# Reading an antibody interface with a thioredoxin-like protein

An aspartate sits in a loop between a helix and a strand of our target, a bacterial thioredoxin-like fold domain-containing protein. The binder is an antibody Fv modelled against the surface around it.

Target sequence: MKSVKVFGPGCKRCETTEKMVRDAAAKLGIDVAIEKVTDARSIAIAGVMSTPGLAVDGKLVHAGGLPDEARLEKWLTA

Starting design: VH: QVQLVQSGAEVKKPGASVKVSCKASGYTSDVRLYHWVRQAPGQGLEWMGRIVIGLGTTKYAPRLQDRVTMTRDTSTSTVYMELSSLRSEDTAVYYCARLQKPSWSDSKPLDYWGQGTTVTVSS VL: DVVMTQSPLSLPVTLGQPASISCKSSQSLQHNKDLTFLNWFQQRPGQSPRRLIYKASNRASGVPDRFSGSGSGTDFTLKISRVEAEDVGVYYCMQTFTEPLTFGQGTRLEIK

Co-folded model of the target and the binder:
């Protein structure tokens, strides 16, 4: 499985990012564990300068705006 | 309906290589990740690795990574597994599989397994 | 690698009686209280494997409700409430928690 964290204060873009992760995982046929991180201190500690942020297996791969779908698929299968 | 159709049985000598194909047919355009699993006679299942057909990225079981290569042809929806430096213990049935997570929300996604390809390694 | 250990390896069962198969993992397969990456597969004689259970306790589509999975952490069980003739085959647990994906040794279920 891939461990995924979605960073952000629970905004619409953060919800969309989570849905994009679920949809990509379903299309790829992989197991994911998704955690939403909304605590401002935790977001800052993770180095997320602009939300939504995305970490895969503990590595921050994206920050700011919606992720690119093709890149998301690559991160989930790395 | 999706089918995974594998190439036919092979007989090989020790030291040779074998390349098994797995073609997805039907309405399978959304298939992304293919696994290869083998089963020696009277033995259990062994995961060999997987390939993402769209990206070509691979992960191999550490025990096999020096001898296994997985490739794909996106235009024909086909994945390949090649095993080199064959030994008698490589005699097995080789399966390709899509191990899709079932979605409870919309469709009935199911795992898909090829029919298996028997590879016999003998001197 | 996560080692998956099944018991028993051979399970003769009288038709209509219950069967129980144990699987233990060398590390936890649980991400949180609700996410456990343990699967059960059935392989009938001469056939490709078929998934019965995913996430430890969820039946795959088309799987009869006499099959149930339970357990968490490192200890898992597959139960068949009433064994039927069509249940003859080998049963494997398999983890999808981390790569390489690993299977248990298999449990051969037979009607005696």
């Amino acid at each position: 499985m891939k461990s995924v964290k979605v960073f952000g204060p629970g905004c619409k873009r953060c919800e969309t990012t989570e849905k994009m992760v679920r949809d990509a995982a379903a299309k790829l046929g992989i197991d994911v564990a998704i955690e939403k991180v909304t605590d401002a201190r935790s977001i800052a500690i993770a180095g997320v300068m602009s939300t939504p942020g995305l970490a895969v297996d503990g590595k921050l791969v994206h920050a700011g705006g919606l992720p690119d779908e093709a890149r998301l698929e690559k991160w989930l299968t790395a | 309906q999706v089918q995974l159709v594998q190439s036919g049985a092979e007989v090989k000598k020790p030291g040779a290589s074998v390349k098994v194909s797995c073609k997805a047919s039907g309405y399978t355009s959304d298939v992304r990740l293919y696994h290869w699993v083998r089963q020696a006679p009277g033995q259990g299942l062994e995961w060999m690795g997987r390939i993402v057909i769209g990206l070509g990225t691979t992960k191999y079981a550490p025990r096999l990574q020096d001898r296994v290569t997985m490739t794909r042809d996106t235009s024909t929806s086909t994945v390949y597994m090649e095993l080199s430096s064959l030994r008698s213990e490589d005699t097995a049935v080789y399966y390709c599989a899509r191990l899709q997570k079932p979605s409870w929300s919309d469709s009935k996604p199911l795992d898909y397994w090829g029919q298996g390809t028997t590879v016999t390694v003998s001197s | 690698d996560v080692v998956m250990t099944q018991s028993p390896l051979s399970l003769p069962v009288t038709l209509g009686q219950p069967a129980s198969i144990s699987c233990k993992s060398s590390q936890s397969l649980q991400h949180n209280k609700d996410l456990t990456f343990l699967n059960w597969f059935q392989q009938r004689p001469g056939q490709s494997p078929r998934r019965l259970i995913y996430k430890a306790s969820n039946r795959a589509s088309g799987v009869p409700d006499r099959f149930s999975g339970s357990g968490s952490g490192t200890d898992f069980t597959l139960k068949i409430s009433r064994v039927e003739a069509e249940d003859v085959g080998v049963y494997y647990c398999m983890q999808t928690f981390t790569e390489p994906l690993t299977f248990g040794q298999g449990t051969r279920l037979e009607i005696k």

All structures and binding effects here are computed, not measured. Binder residues carry the prefix HC (heavy chain) or LC (light chain), target residues carry neither, and numbering runs sequentially along each chain. Each step modifies the running best, initially the starting design.

## Step 1: HC L33G

If we swap in HC L33G, does the modelled binder hold the target any differently?

Prediction: Yes, it loses much of its hold. HC Leu33, in CDR-H1, only grazes target Leu28 and Ile30, yet with glycine no reliable pose emerges. The leucine may support the shape of its own loop.

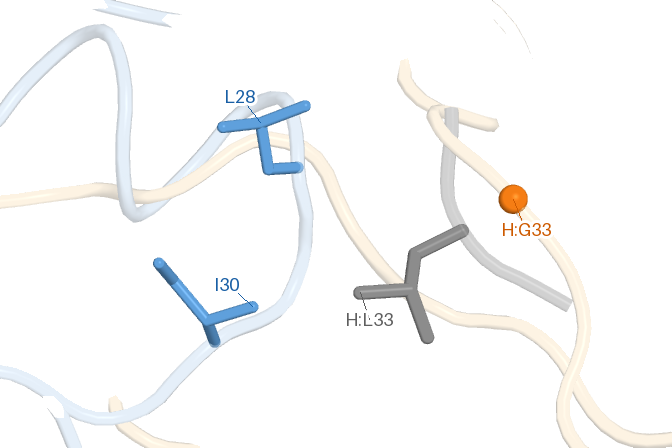
HC L33G is overlaid near Leu28 and Ile30, with the old side chain gray, the new residue orange and target residues blue. Throughout, dashed lines are the polar contacts of just the one model drawn; some don't hold up in repeat predictions, and the text doesn't count them.

## Step 2: HC L33Y

Is HC L33Y expected to bind the target more firmly than the running best?

Prediction: No, far less firmly. Tyrosine also leaves the binder without a dependable placement. Since both shrinking and enlarging the side chain cost so much, the space beside Leu28 and Ile30 probably suits something leucine-sized.

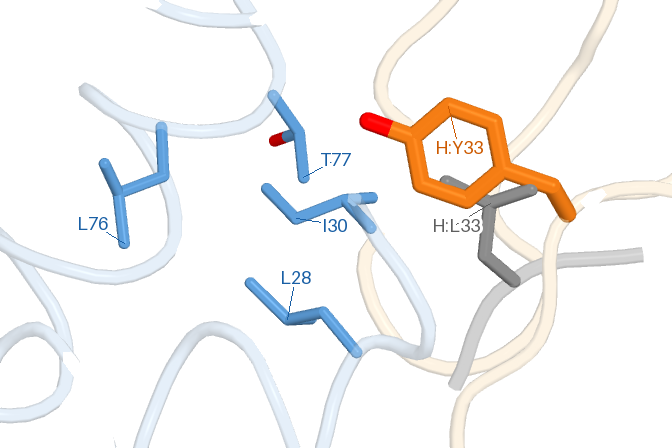
HC L33Y is shown with target Leu28, Ile30, Leu76 and Thr77.

## Step 3: HC K101E and LC H31Y

In the model, do HC K101E and LC H31Y tighten or loosen the complex?

Prediction: They loosen it greatly. HC Lys101 in CDR-H3 forms a salt bridge with the loop aspartate, Asp31, while LC His31 in CDR-L1 rests against Met1 and Ala33. Glutamate could repel Asp31 and tyrosine could crowd its neighbours, but the new pose is uncertain and the effects cannot be separated.

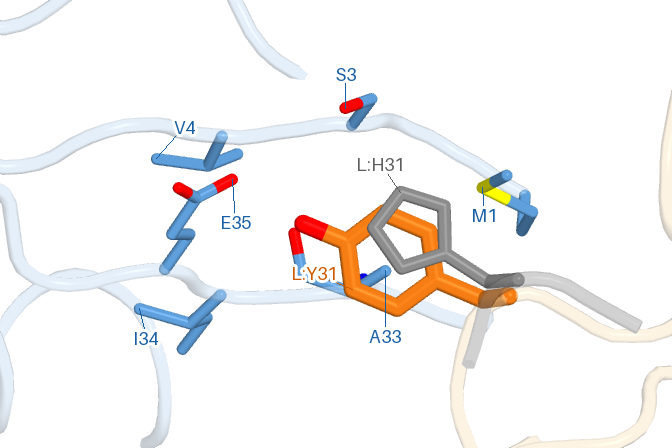
LC H31Y is overlaid near target Met1, Ser3, Val4, Ala33, Ile34 and Glu35.

## Step 4: LC T96K

Does swapping in LC T96K change the predicted hold?

Prediction: Not really, so threonine stays. LC Thr96 in CDR-L3 makes a backbone hydrogen bond with Met1 and also bonds to Asp31. Lysine keeps the former and meets Asp31 through packing and a salt bridge. The cost of ordering and desolvating a long side chain may offset that attraction.

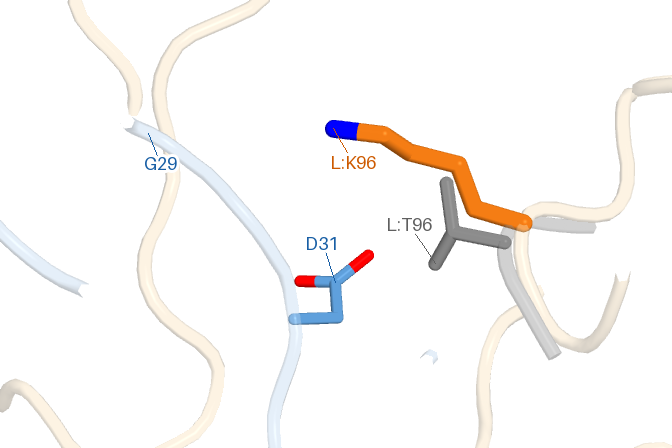
LC T96K is shown with target Gly29 and Asp31.

## Step 5: HC L33Y and LC H31S

Do HC L33Y and LC H31S leave the modelled target bound more firmly?

Prediction: No, far less firmly. No trustworthy pose remains. Serine may be too small to replace the histidine against Met1 and Ala33, but HC L33Y alone already causes a large loss, so we learn little about serine.

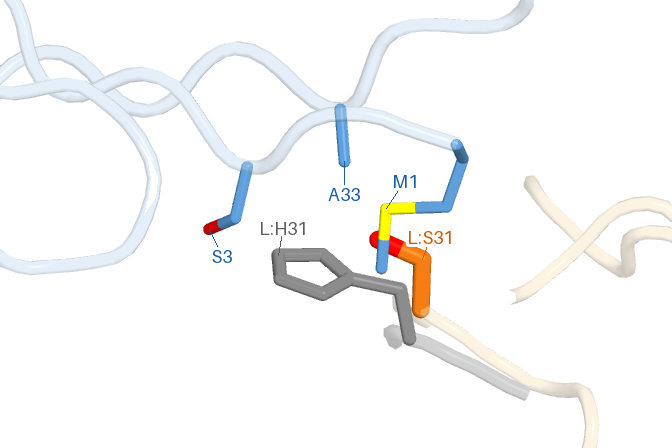
LC H31S is overlaid near target Met1, Ser3 and Ala33.

## Step 6: HC Q100I

Does HC Q100I tighten or loosen the computed complex?

Prediction: It loosens the complex. HC Gln100 in CDR-H3 lightly brushes Ala26 and Gly29, and the isoleucine variant cannot be placed reliably. Such faint contacts do not explain the loss.

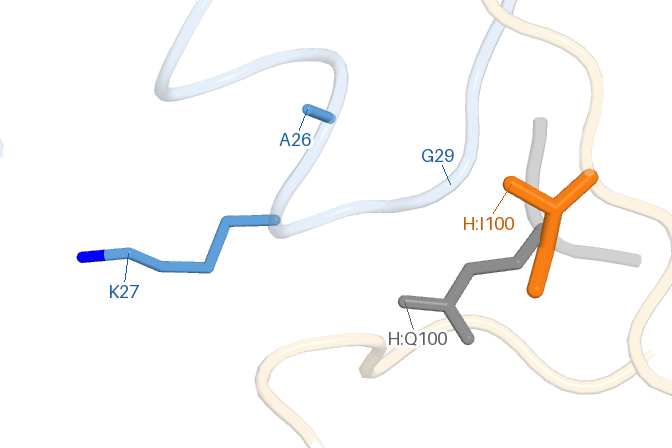
HC Q100I is shown with target Ala26, Lys27 and Gly29.

## Step 7: HC D30E and HC R50V

With HC D30E and HC R50V, does the modelled binder hold on any differently?

Prediction: Yes, its hold weakens sharply. HC Asp30 in CDR-H1 just reaches Lys27, and HC Arg50 in CDR-H2 hydrogen-bonds to the Thr77 backbone. The variant's pose is unresolved. A valine side chain cannot supply that bond, though either substitution could be responsible.

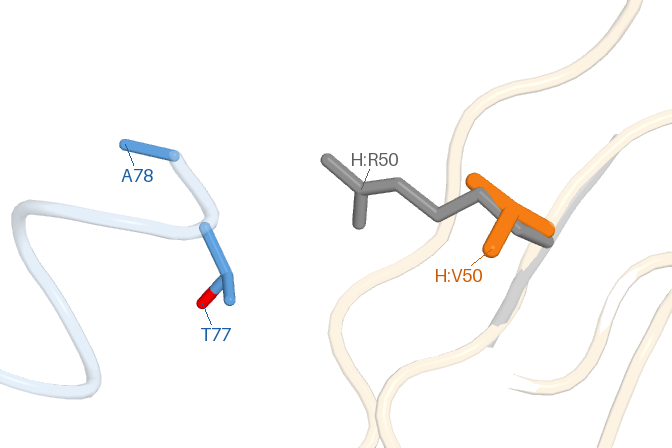
HC R50V is overlaid near target Thr77 and Ala78.

## Step 8: HC K108S

Is HC K108S expected to bind more firmly than the running best?

Prediction: Yes, more firmly, and it is carried forward. HC Lys108 in CDR-H3 has no consistent target contact, whereas serine hydrogen-bonds to Asp31. A short hydroxyl side chain plausibly fits against this loop where lysine cannot.

The pose also shifts. HC Leu99 now meets Gly29, HC Pro102 meets Lys27, and HC Arg32 trades packing against Leu28 for a backbone hydrogen bond with Lys27. HC Lys59 no longer sits near the like-charged Lys2.

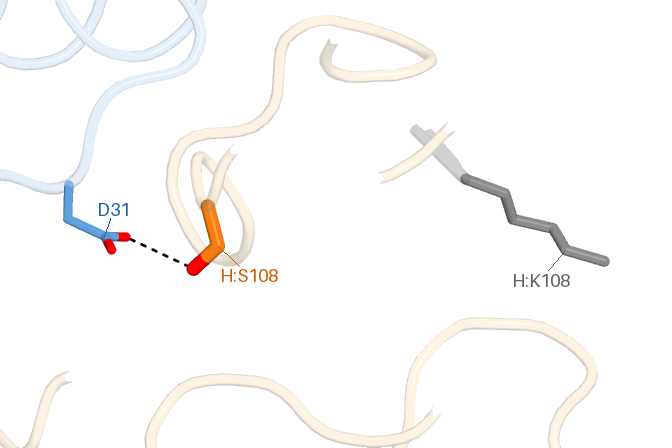
HC K108S is overlaid near target Asp31.

## Step 9: HC R50S and HC S107R

In the model, do HC R50S and HC S107R tighten or loosen the complex?

Prediction: They loosen it greatly. HC Arg50 bonds to and lies against Thr77, while HC Ser107 in CDR-H3 hydrogen-bonds to the Ile30 backbone. The variant has no convincing placement. The new serine may be too short, the new arginine too bulky, or both.

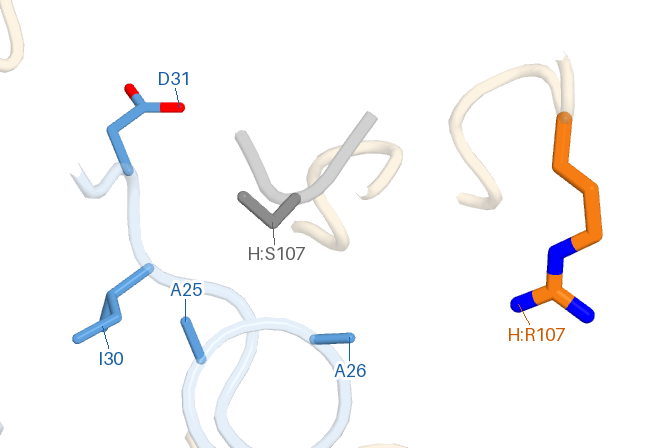
HC S107R is overlaid near target Ala25, Ala26, Ile30 and Asp31.

## Step 10: HC P102M

If we swap in HC P102M, does the predicted hold change?

Prediction: Yes, much of it is lost. HC Pro102 in CDR-H3 nestles against the helix at Ala26 and Lys27, and methionine leaves the pose in doubt. Proline's compact ring probably both fits this surface and restrains the loop.

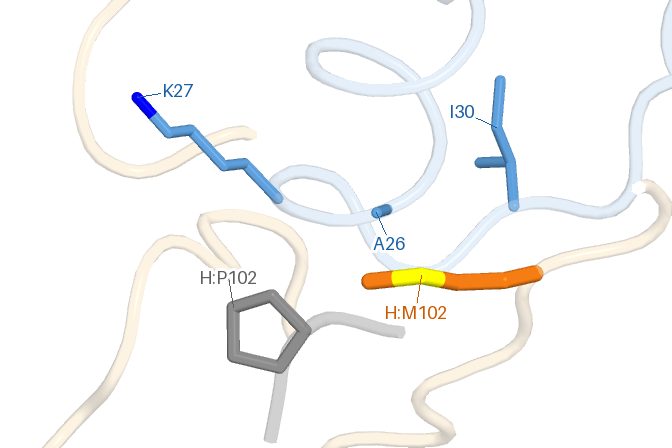
HC P102M is overlaid near target Ala26, Lys27 and Ile30.

## Step 11: HC R32Q

Does HC R32Q leave the modelled target bound more firmly?

Prediction: No, far less firmly. HC Arg32 in CDR-H1 shares a backbone hydrogen bond with Lys27, despite their like charges, and forms a salt bridge with Glu73. Neutral glutamine gives no reliable pose, suggesting that the bridge outweighs any repulsion.

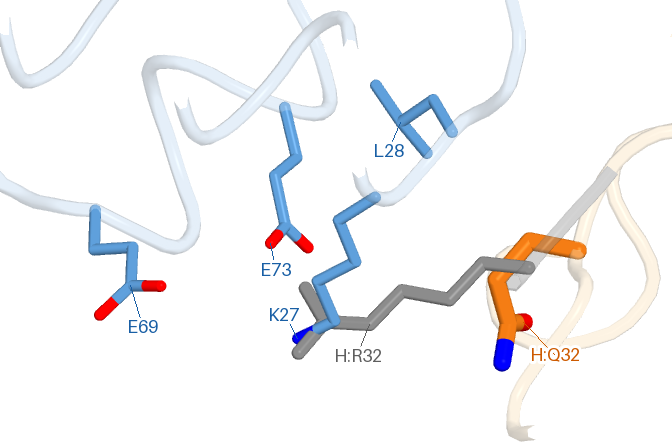
HC R32Q is shown with target Lys27, Leu28, Glu69 and Glu73.

## Step 12: LC T96N

Does LC T96N tighten or loosen the computed complex?

Prediction: It tightens the complex and joins the running best. Asparagine keeps threonine's hydrogen bonds to Met1 and Asp31, and HC Arg32 regains contact with Leu28. The amide may meet Asp31 with better geometry than threonine or lysine, but the unchanged local contacts leave the reason open.

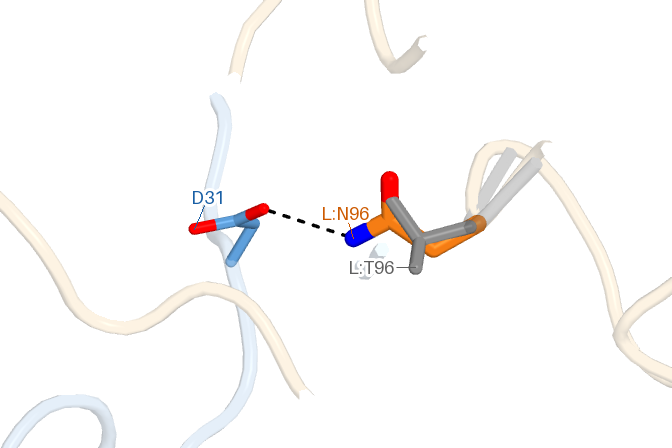
LC T96N is shown with target Asp31.

## Step 13: HC P102A and LC K55Y

With HC P102A and LC K55Y, does the modelled binder hold on any differently?

Prediction: Yes, it holds far less well. Alanine gives up proline's packing against Ala26 and Lys27 and only skims Asp31. In CDR-L2, tyrosine turns lysine's faint contact with Asp31 into packing and a hydrogen bond.

Elsewhere, HC Lys101 gains contact with Ala25 and Ala26, but HC Arg32 loses its backbone bond to Lys27 and HC Leu99 leaves Gly29. Losing proline is a plausible cause given step 10, although tyrosine may contribute.

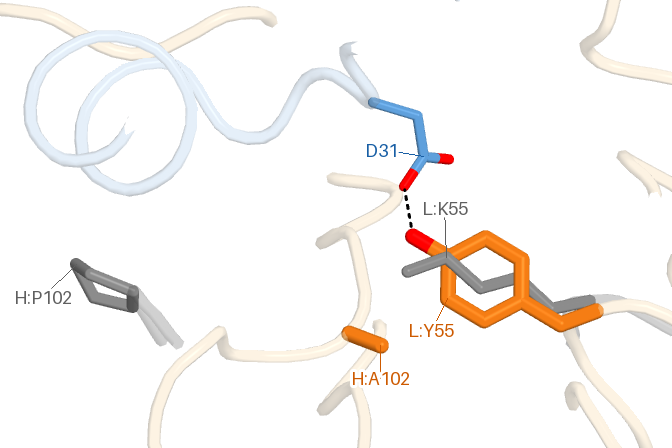
HC P102A and LC K55Y are overlaid near target Asp31.

## Step 14: HC S108K and LC L35W

Are HC S108K and LC L35W expected to give firmer binding?

Prediction: No, much weaker binding. HC Ser108 hydrogen-bonds to Asp31, and LC Leu35 in CDR-L1 lies against Ala33. With both replaced, the pose is uncertain. Undoing step 8 probably explains some of the loss, leaving tryptophan's share unknown.

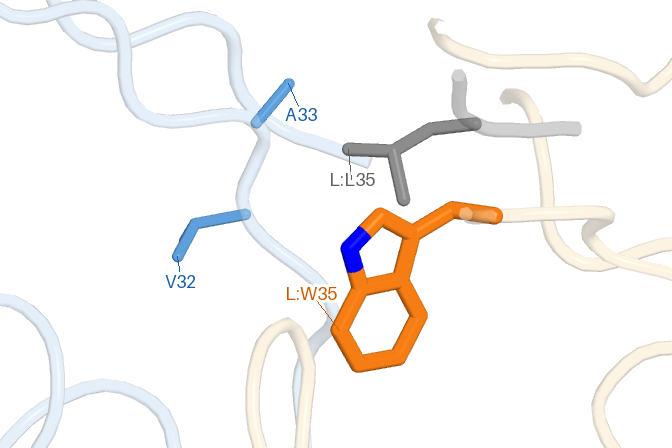
LC L35W is shown with target Val32 and Ala33.

## Step 15: HC G54T and HC L99K

In the model, do HC G54T and HC L99K tighten or loosen the complex?

Prediction: They tighten it, and both are carried forward. HC Gly54 in CDR-H2 has no lasting target contact, whereas threonine hydrogen-bonds to Glu73. In CDR-H3, HC Lys99 lies against Gly29 as leucine does.

HC Arg32 gains a salt bridge with Glu69 and shifts its packing from Leu28 to Lys27. HC Trp104 exchanges Lys19 for Val32, and HC Leu33 loses its packing against Ile30. Better pairing with the helix glutamates may explain the gain, but neither substitution is tested alone.

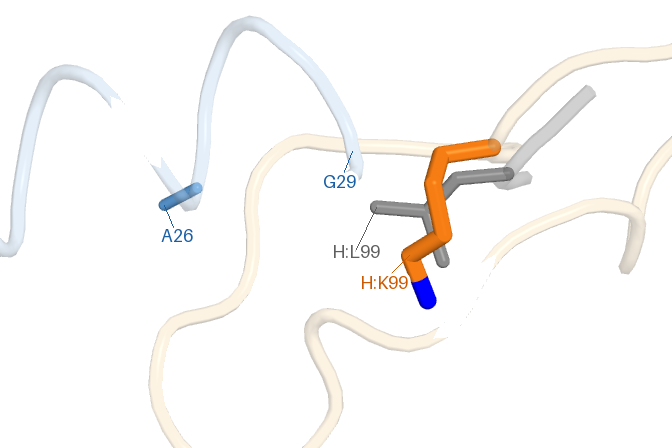
HC L99K is shown with target Ala26 and Gly29.

## Step 16: HC S103Y

Does swapping in HC S103Y change the predicted hold?

Prediction: Yes, it weakens greatly. Serine and tyrosine both merely graze Ala26, but further along CDR-H3, HC Ser107 loses its backbone pairing with Ile30 and HC Ser108 its bonds to Asp31. The ring may distort the loop, at a cost that new packing between HC Asp30 and Lys27 cannot repay.

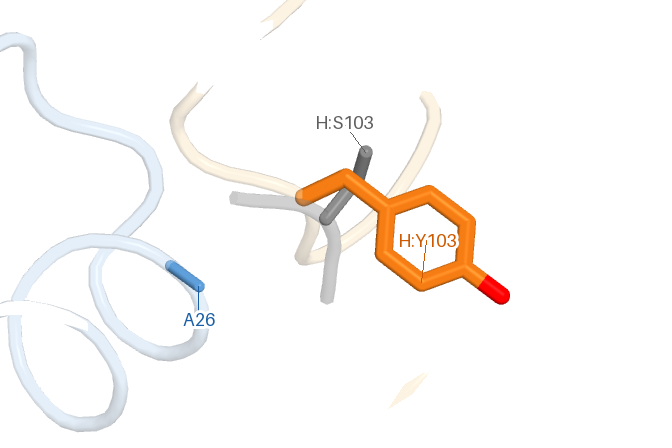
HC S103Y is shown with target Ala26.

## Step 17: HC S107Y

Does HC S107Y leave the modelled target bound more firmly?

Prediction: No, far less firmly. Tyrosine replaces serine's hydrogen bonds to Ile30 and Asp31 with packing against those residues, Ala25 and Ala26. HC Ser108 also loses its bonds to Asp31, and HC Trp104 leaves Ile34. Covering polar groups without bonding to them is often costly, and may be so here.

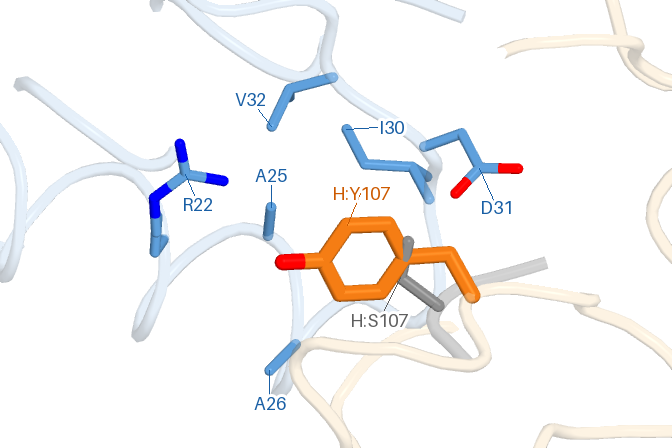
HC S107Y is shown with target Arg22, Ala25, Ala26, Ile30, Asp31 and Val32.

## Step 18: LC L35F

Does LC L35F tighten or loosen the computed complex?

Prediction: Neither; it is about the same, so leucine stays. Phenylalanine loses leucine's contact with Ala33, while HC Trp104 moves from Val32 and Ile34 to Lys19 and Asp23, hydrogen-bonding to the latter. These changes may roughly cancel.

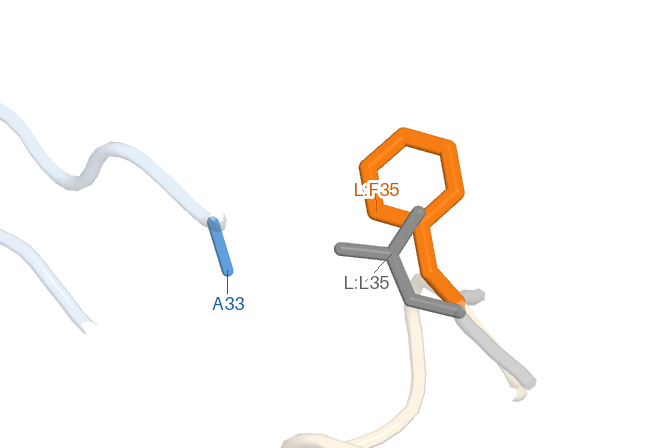
LC L35F is shown with target Ala33.

## What this target wants

The overall best design carries HC G54T, HC L99K, HC K108S and LC T96N, and is predicted to bind far better than the start.

Final design: VH: QVQLVQSGAEVKKPGASVKVSCKASGYTSDVRLYHWVRQAPGQGLEWMGRIVITLGTTKYAPRLQDRVTMTRDTSTSTVYMELSSLRSEDTAVYYCARKQKPSWSDSSPLDYWGQGTTVTVSS VL: DVVMTQSPLSLPVTLGQPASISCKSSQSLQHNKDLTFLNWFQQRPGQSPRRLIYKASNRASGVPDRFSGSGSGTDFTLKISRVEAEDVGVYYCMQNFTEPLTFGQGTRLEIK

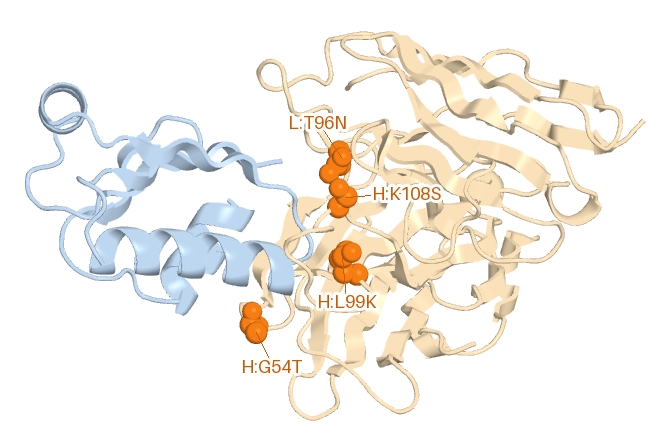
The final complex shows the target in pale blue and the binder in pale orange, with side chains that differ from the start as orange spheres.

The predictions favor compact hydrogen-bonding partners around target Ile30 and Asp31, namely HC Ser107, HC Ser108 and LC Asn96, with LC Lys55 adding a salt bridge. Along the helices, they favor positive HC Arg32 facing Glu69 and Glu73, medium-sized hydrophobic HC Leu33 beside Leu28, and rigid HC Pro102 against Ala26 and Lys27. HC Thr54 and HC Lys99 are supported only as a pair.

The modelled interface also includes HC Arg50 bonding to Thr77, HC Trp104 spanning helix and strand, and LC His31, LC Phe37 and LC Phe97 around Met1, though no step isolates their contributions.

The predictions argue against bulky side chains at HC positions 103, 107 and 108, glycine or tyrosine at HC position 33, isoleucine at HC position 100, and giving up HC Pro102 or the charge of HC Arg32. Extra packing appears to be a poor trade for hydrogen bonds to the target's loop.